Side-chain swaps in a nanobody against an ESX-1 secretion-associated protein

The target was an ESX-1 secretion-associated protein from Mycobacteriaceae, or possibly one domain of it. Its site consisted mainly of two helical stretches, with nonpolar side chains interspersed among polar and charged ones.

Target sequence: MFVALYSGHPGDQAEKGVSMSVTHLGGFATACQEAVRAVLHAITAQGDERRGHLSDAKAAVDMALRDAHSGEEWYLAQHLRQGIKDVETRLRDAS

Starting nanobody: QVQLVESGGGLVQPGGSLRLSCVASGFSVSGSLGTAVGWFRQAPGKEREGLSLIFTDPSGETSYSDSVKGRFTISRDNAKNTVYLQMNSLKPEDTAVYYCVAVLFSRGRLRYYWGQGTQVTVSS

Modelled complex:
Amino acid sequence: MFVALYSGHPGDQAEKGVSMSVTHLGGFATACQEAVRAVLHAITAQGDERRGHLSDAKAAVDMALRDAHSGEEWYLAQHLRQGIKDVETRLRDAS
Amino acid sequence: QVQLVESGGGLVQPGGSLRLSCVASGFSVSGSLGTAVGWFRQAPGKEREGLSLIFTDPSGETSYSDSVKGRFTISRDNAKNTVYLQMNSLKPEDTAVYYCVAVLFSRGRLRYYWGQGTQVTVSS
Repeated sequence: MFVALYSGHPGDQAEKGVSMSVTHLGGFATACQEAVRAVLHAITAQGDERRGHLSDAKAAVDMALRDAHSGEEWYLAQHLRQGIKDVETRLRDAS
Repeated sequence: QVQLVESGGGLVQPGGSLRLSCVASGFSVSGSLGTAVGWFRQAPGKEREGLSLIFTDPSGETSYSDSVKGRFTISRDNAKNTVYLQMNSLKPEDTAVYYCVAVLFSRGRLRYYWGQGTQVTVSS
């Protein structure tokens, strides 16, 4: 979803082919979506479940960084990683 | 200029129902990337508790805390840019101020926007 708008970037048929047939299987887009969803699920969770969601978010960002193909994708993934760390800090300090 | 306005709180007897509304402005409750809208509550002397989120993307995925799962249902009306919390089988321990919250993820940062809150009181 986040990268779905990005994958609508004007390009040749290879990008459209990925968008039409592989979008739900695309590495970078899928990893970013998983990371965002995991972070948001951590907000309504507590204890071990919250820690699990945050761990999943970090793992998904690592996959996004591995699958990044451009400086723009690297930039977005790095900011997403920082965002996850910021959420983790806020949730840890909320006692 | 994100704004959230809650309504629908009040007094209700145990076992009763209420529907809370949250009218959003400054963003769309549908079609936004990396965002969710939902509900927190805070009872006197307790920490704020996240209750439910609905994602703003077309899937409309929802999440619930264990404390309300099965009794509360979150939904959205995209035409009115409004999110609802249907609360059934209310108990005295549900007494709290209920807050609408938008959690927006933009430029790699999570940002929280809070409504002013609406009081729900469950007592016989």

All structures and binding effects described here were computed, and none is an experimental finding. Numbering is sequential along each chain and follows no antibody scheme.

On the target, one helix presented V36, R37, L40, H41 and I43, and the other L80, G83, V87 and R90. The starting binder met the first with CDR2 and reached across both with CDR3. Each step swapped binder residues in the working design, meaning the best variant up to that point.

Step 1. E61S was flagged in the prediction as probably looser than the working design. In CDR2, E61 had formed a salt bridge with target R37 and a hydrogen bond with target H41. The variant could not be placed reliably, but a short, neutral serine presumably could not replace those links.

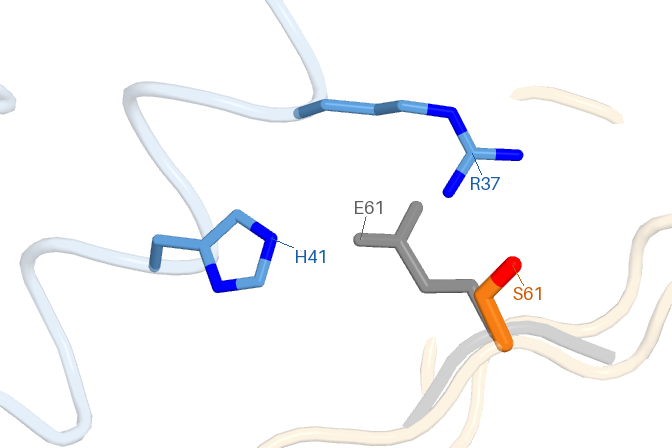
E61S laid onto the earlier pose, with the old side chain gray, the new one orange and target R37 and H41 blue. Throughout, dashed lines are the polar contacts of just the one model drawn; the discussion ignores those that don't recur across predictions.

Step 2. Judged against the working design, F55L/D57N diminished predicted binding. These CDR2 swaps removed a ring lying against target R37, L40 and H41, and a charge paired with R37. No dependable pose emerged, and either loss could have been responsible.

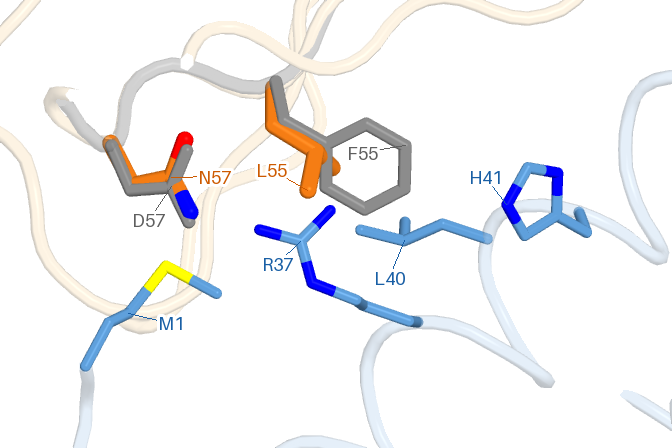
F55L/D57N laid onto the earlier pose, with target R37, L40 and H41.

Step 3. Carrying F55W, the binder was predicted to bind worse than the working design. Its placement was uncertain. Tryptophan kept the aromatic character, so its larger ring system may have fitted poorly beside target L40 and H41.

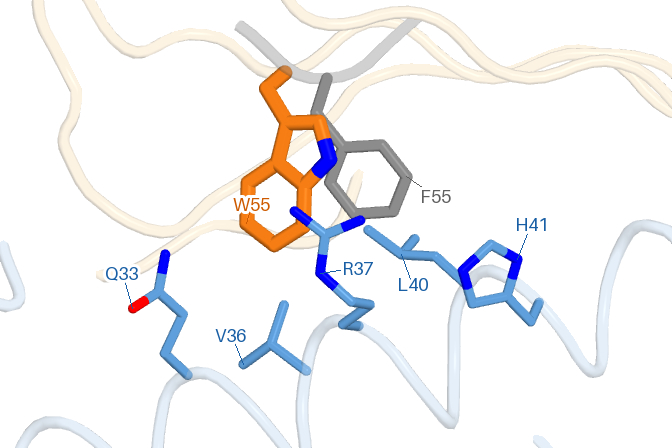
F55W with target Q33, V36, R37, L40 and H41.

Step 4. L33V/S59Y was modelled as probably indistinguishable from the working design and was not kept. In a shifted pose, CDR1 residue 33 moved from target M1 and F2 to A4, and CDR2 residue 59 lost its hydrogen bond to target R37. CDR3 released target V87 but gained hydrogen bonds to H79 and L80, perhaps in compensation.

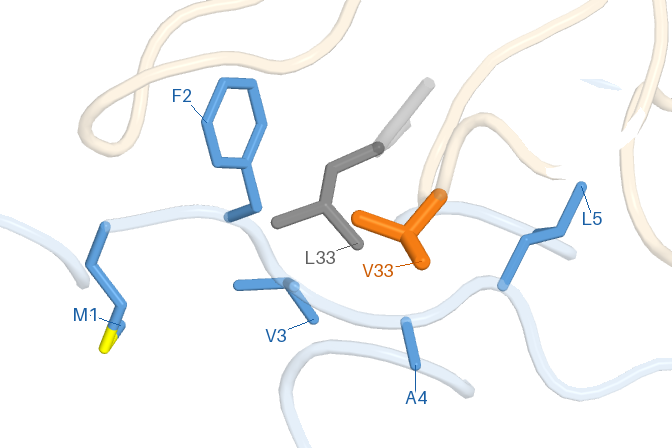
L33V with target residues M1 to L5.

Step 5. Against the working design, F55E greatly diminished predicted binding and left no reliable pose. The likely cost was placing a carboxylate, which prefers water, where a ring had covered the target's nonpolar L40.

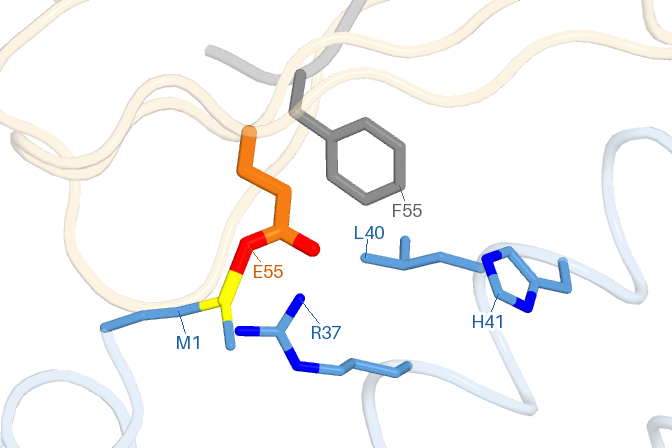
F55E with target R37, L40 and H41.

Step 6. With D57G, the binder was expected to bind worse than the working design. Glycine could not keep the salt bridge to target R37 and may also have loosened CDR2, although the variant's pose was too uncertain to tell.

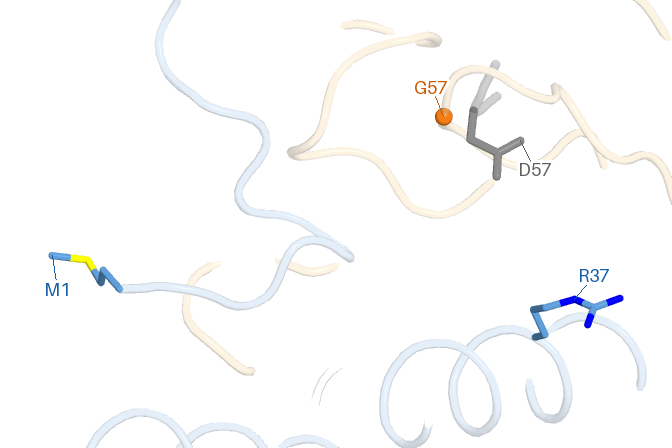
D57G with target M1 and R37.

Step 7. R109N was flagged in the prediction as probably tighter, and the variant became the working design. Neither side chain at this CDR3 position held a steady contact, so the benefit appeared indirect. Elsewhere, binder L33, S63 and F105 gained contacts with target Q33, H41 and G83, respectively.

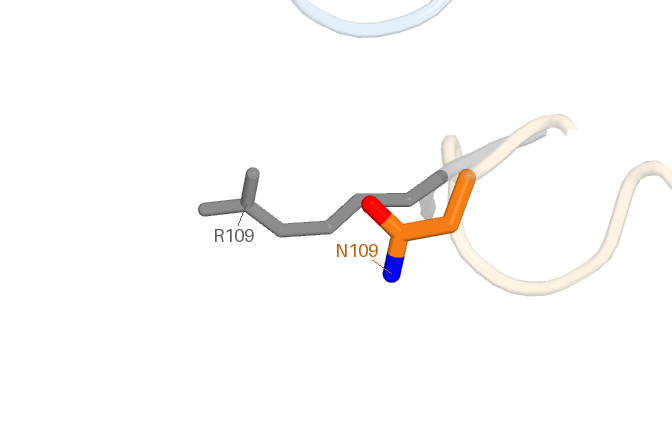
R109N, with no target residue near enough to draw.

Step 8. Judged against the working design, L33F improved predicted binding and was carried forward. Leucine and phenylalanine both rested against target Q33, so the contacts did not explain the gain.

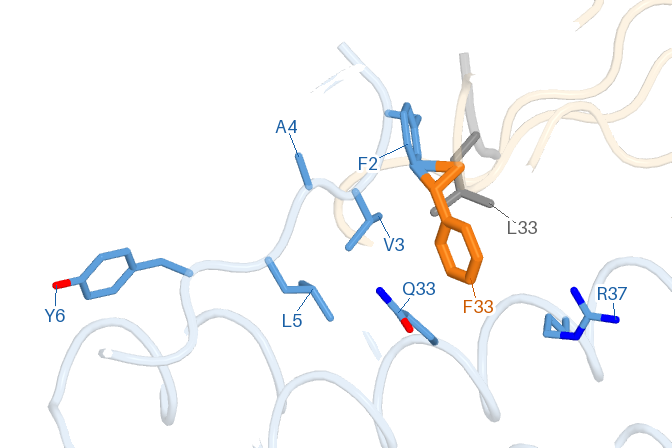
L33F with target F2 to Y6, Q33 and R37.

Step 9. Carrying F33P/T35S in CDR1, the binder was predicted to bind far worse than the working design. Proline lost touch with target Q33, while serine, like threonine, only grazed target L40. The pose shifted and, despite gains elsewhere, binder F105 lost target V39, G83 and I84. The effects of the swaps could not be separated.

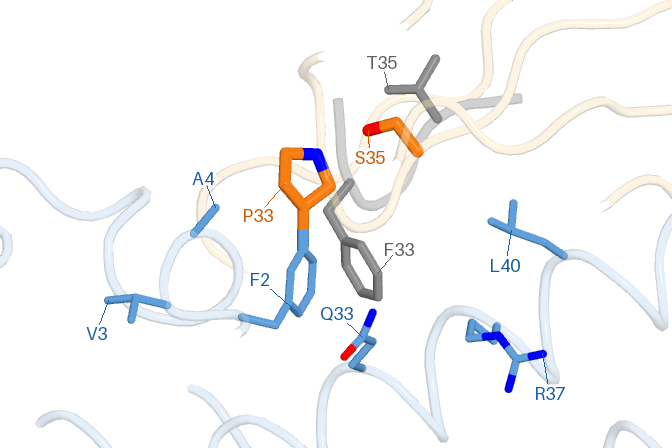
F33P/T35S with target Q33, R37 and L40.

Step 10. F105Y/Y112M in CDR3 was modelled as probably tighter than the working design, and both swaps were kept. Y105 retained only target V36 and L80, but flexible M112 settled against target V87 and R90, where tyrosine had merely brushed I43 and R90. The pose shifted, bringing the binder's framework against target L91, A94 and S95. This wider hold may have helped, though neither swap could be credited alone.

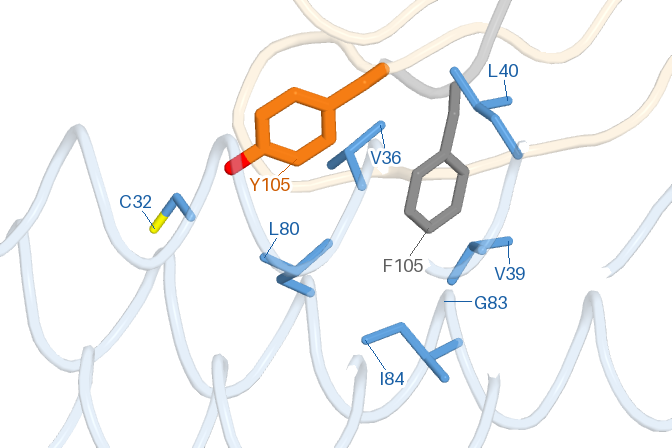
F105Y with target V36, V39, L80, G83 and I84.

Step 11. Compared with the working design, F33H/F55Y left predicted binding about the same and was not adopted. Histidine lost target Q33, and tyrosine kept target L40 but not H41. Read alongside the earlier swaps, this suggested that a single six-membered ring suited binder position 55.

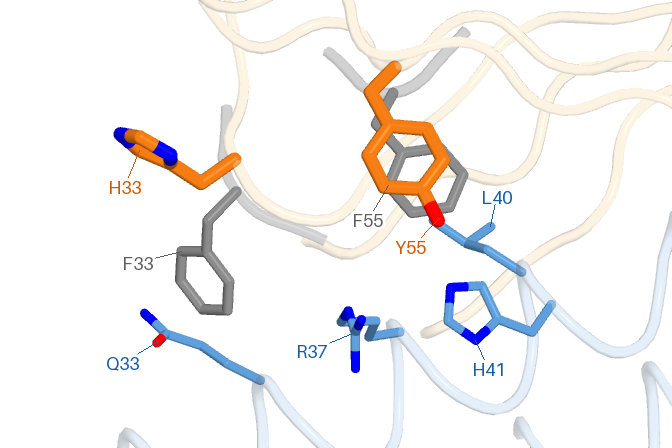
F33H/F55Y with target Q33, R37, L40 and H41.

Step 12. With N109T, the binder was expected to bind like the working design, which stayed in place. Asparagine had only skimmed target H79 and threonine made no lasting contact, so little seemed at stake between these small polar residues.

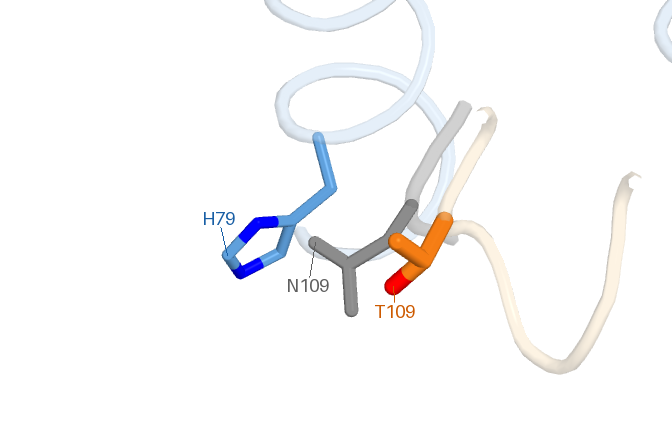
N109T with target H79.

Step 13. T35F/L110K was flagged in the prediction as probably far looser than the working design. In CDR3, L110 had lain among target V39, L80, G83, I84 and V87, a nonpolar patch ill suited to a charged lysine. The bulky F35 might also have crowded target L40, which threonine had scarcely reached. No trustworthy pose was available to distinguish these explanations.

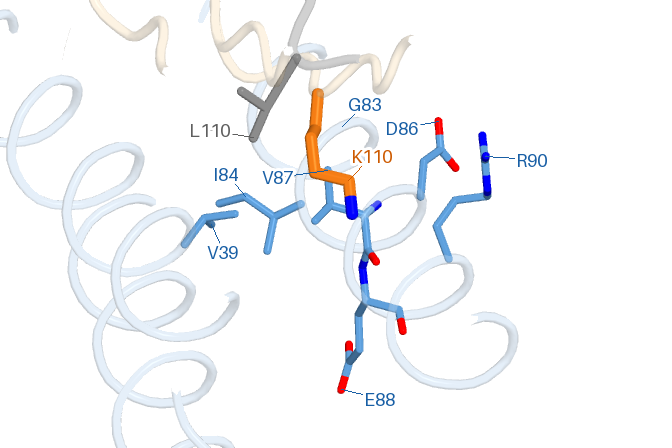
L110K laid onto the earlier pose, with target V39, G83, I84 and V87.

Step 14. Judged against the working design, F33P made no appreciable difference to predicted binding and was not kept. Contact with target Q33 dwindled at little apparent cost. This pointed to T35S, or the pairing, as the trouble in step 9, although the working design had changed since.

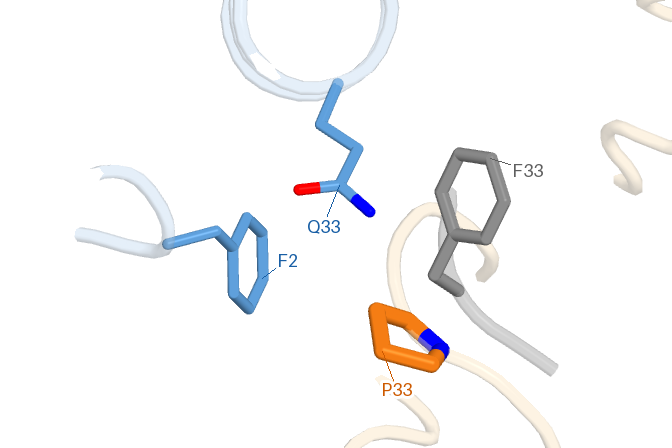
F33P with target F2 and Q33.

Step 15. Carrying F33P/Y105N, the binder was predicted to bind far worse than the working design. Proline lost target Q33 but had been tolerated alone, making Y105N the likely cause. Tyrosine had covered target V36 and L80, whereas the small, polar asparagine hardly reached V36. Binder L110 and M112 also lost target I84 and V87, respectively.

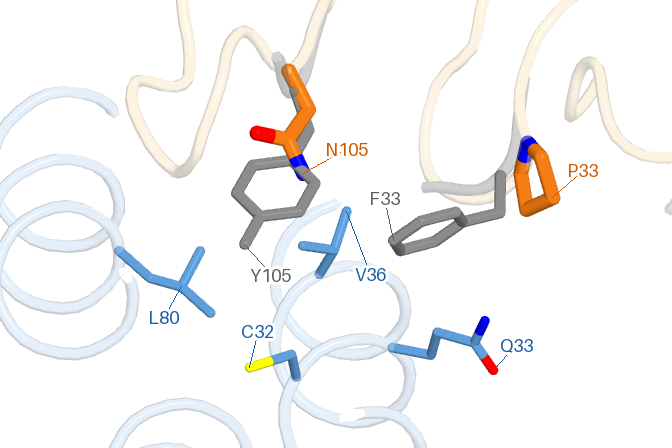
F33P/Y105N with target C32, Q33, V36 and L80.

Step 16. F33E was modelled as probably indistinguishable from the working design and was set aside. Glutamate only brushed target Q33, where the ring had rested. By this stage, binder position 33 appeared to accept very different chemistries.

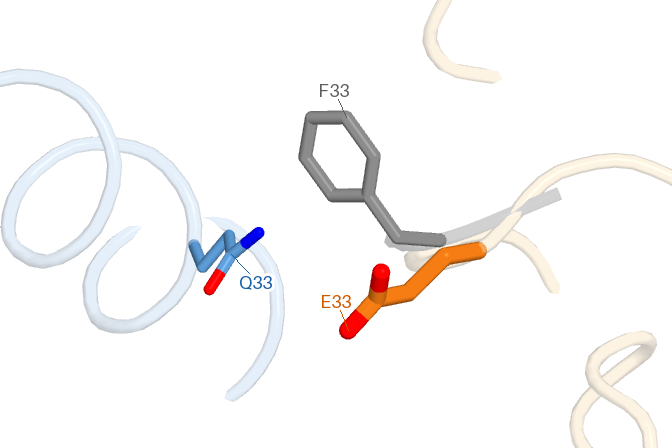
F33E with target Q33.

Step 17. Against the working design, R107K left predicted binding essentially unchanged and was not retained. This CDR3 swap preserved both the positive charge and a glancing contact with target L76, consistent with a peripheral position.

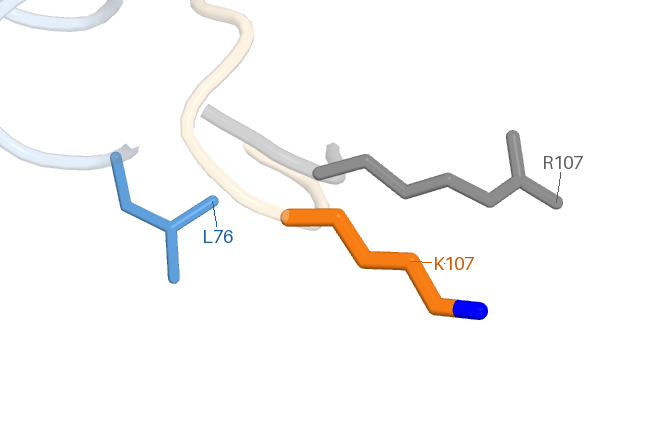
R107K with target L76.

Step 18. With L110S, the binder was expected to bind far worse than the working design. It could not be placed with confidence, but serine presumably left the target's nonpolar patch around I84 and V87 unfilled. Losing this leucine could therefore also have accounted for step 13.

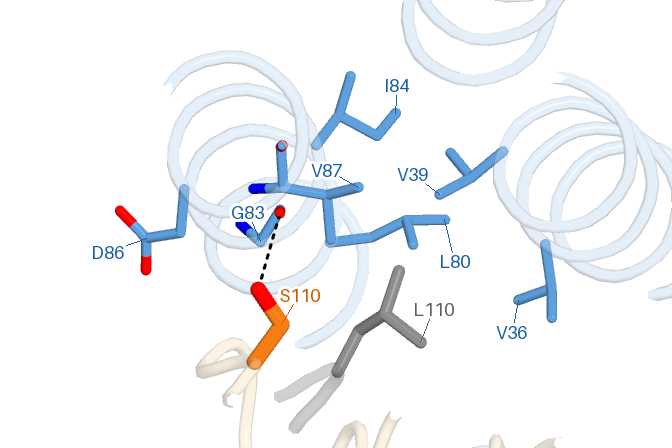
L110S with target V39, L80, G83, I84 and V87.

Step 19. T35I/R107F was flagged in the prediction as probably looser than the working design. Isoleucine lost threonine's faint contact with target L40, and phenylalanine grazed target Y75 as well as L76. These small changes did not explain the decline or single out either swap.

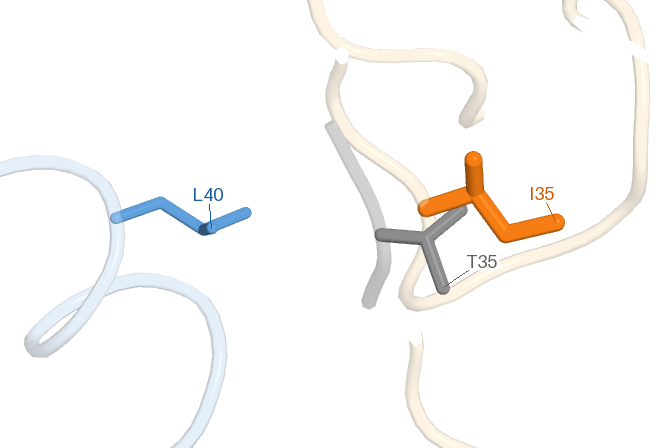
T35I with target L40.

The best design overall was that of step 10, carrying L33F/F105Y/R109N/Y112M. Its predicted binding was far better than that of the start, and its interface was modelled with moderate confidence.

Final sequence: QVQLVESGGGLVQPGGSLRLSCVASGFSVSGSFGTAVGWFRQAPGKEREGLSLIFTDPSGETSYSDSVKGRFTISRDNAKNTVYLQMNSLKPEDTAVYYCVAVLYSRGNLRMYWGQGTQVTVSS

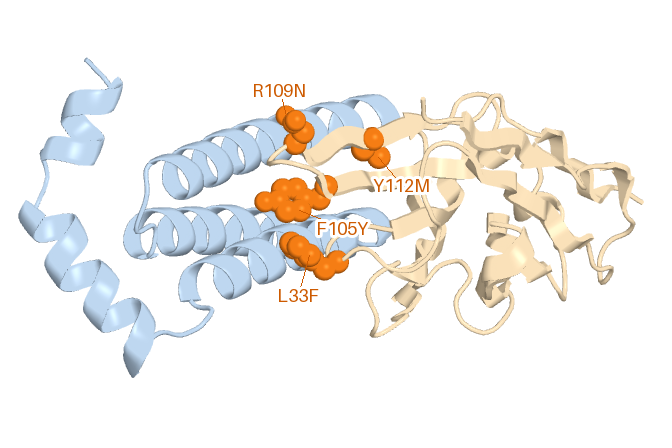
The final complex, with the target pale blue, the binder pale orange and side chains that differ from the start as orange spheres.

For this target, the predictions favored a binder that covered the nonpolar faces of both helices. That meant leucine at binder position 110 against target V39, L80, G83, I84 and V87, an aromatic ring at 105 over target V36 and L80, and phenylalanine or perhaps tyrosine at 55 on target L40. Methionine at binder position 112 was favored in company with Y105. Beside this core, the predictions preferred acidic residues at binder positions 57 and 61, near target R37 and H41, and a small neutral polar residue over arginine at 109.

In the final design, binder position 33 was permissive and 107 accepted lysine. The predictions disfavored small polar residues at 105 or 110, glutamate or tryptophan at 55, and removal of either CDR2 acid. Threonine remained the cautious choice at 35, since every variant altered there fared worse, though always alongside another swap.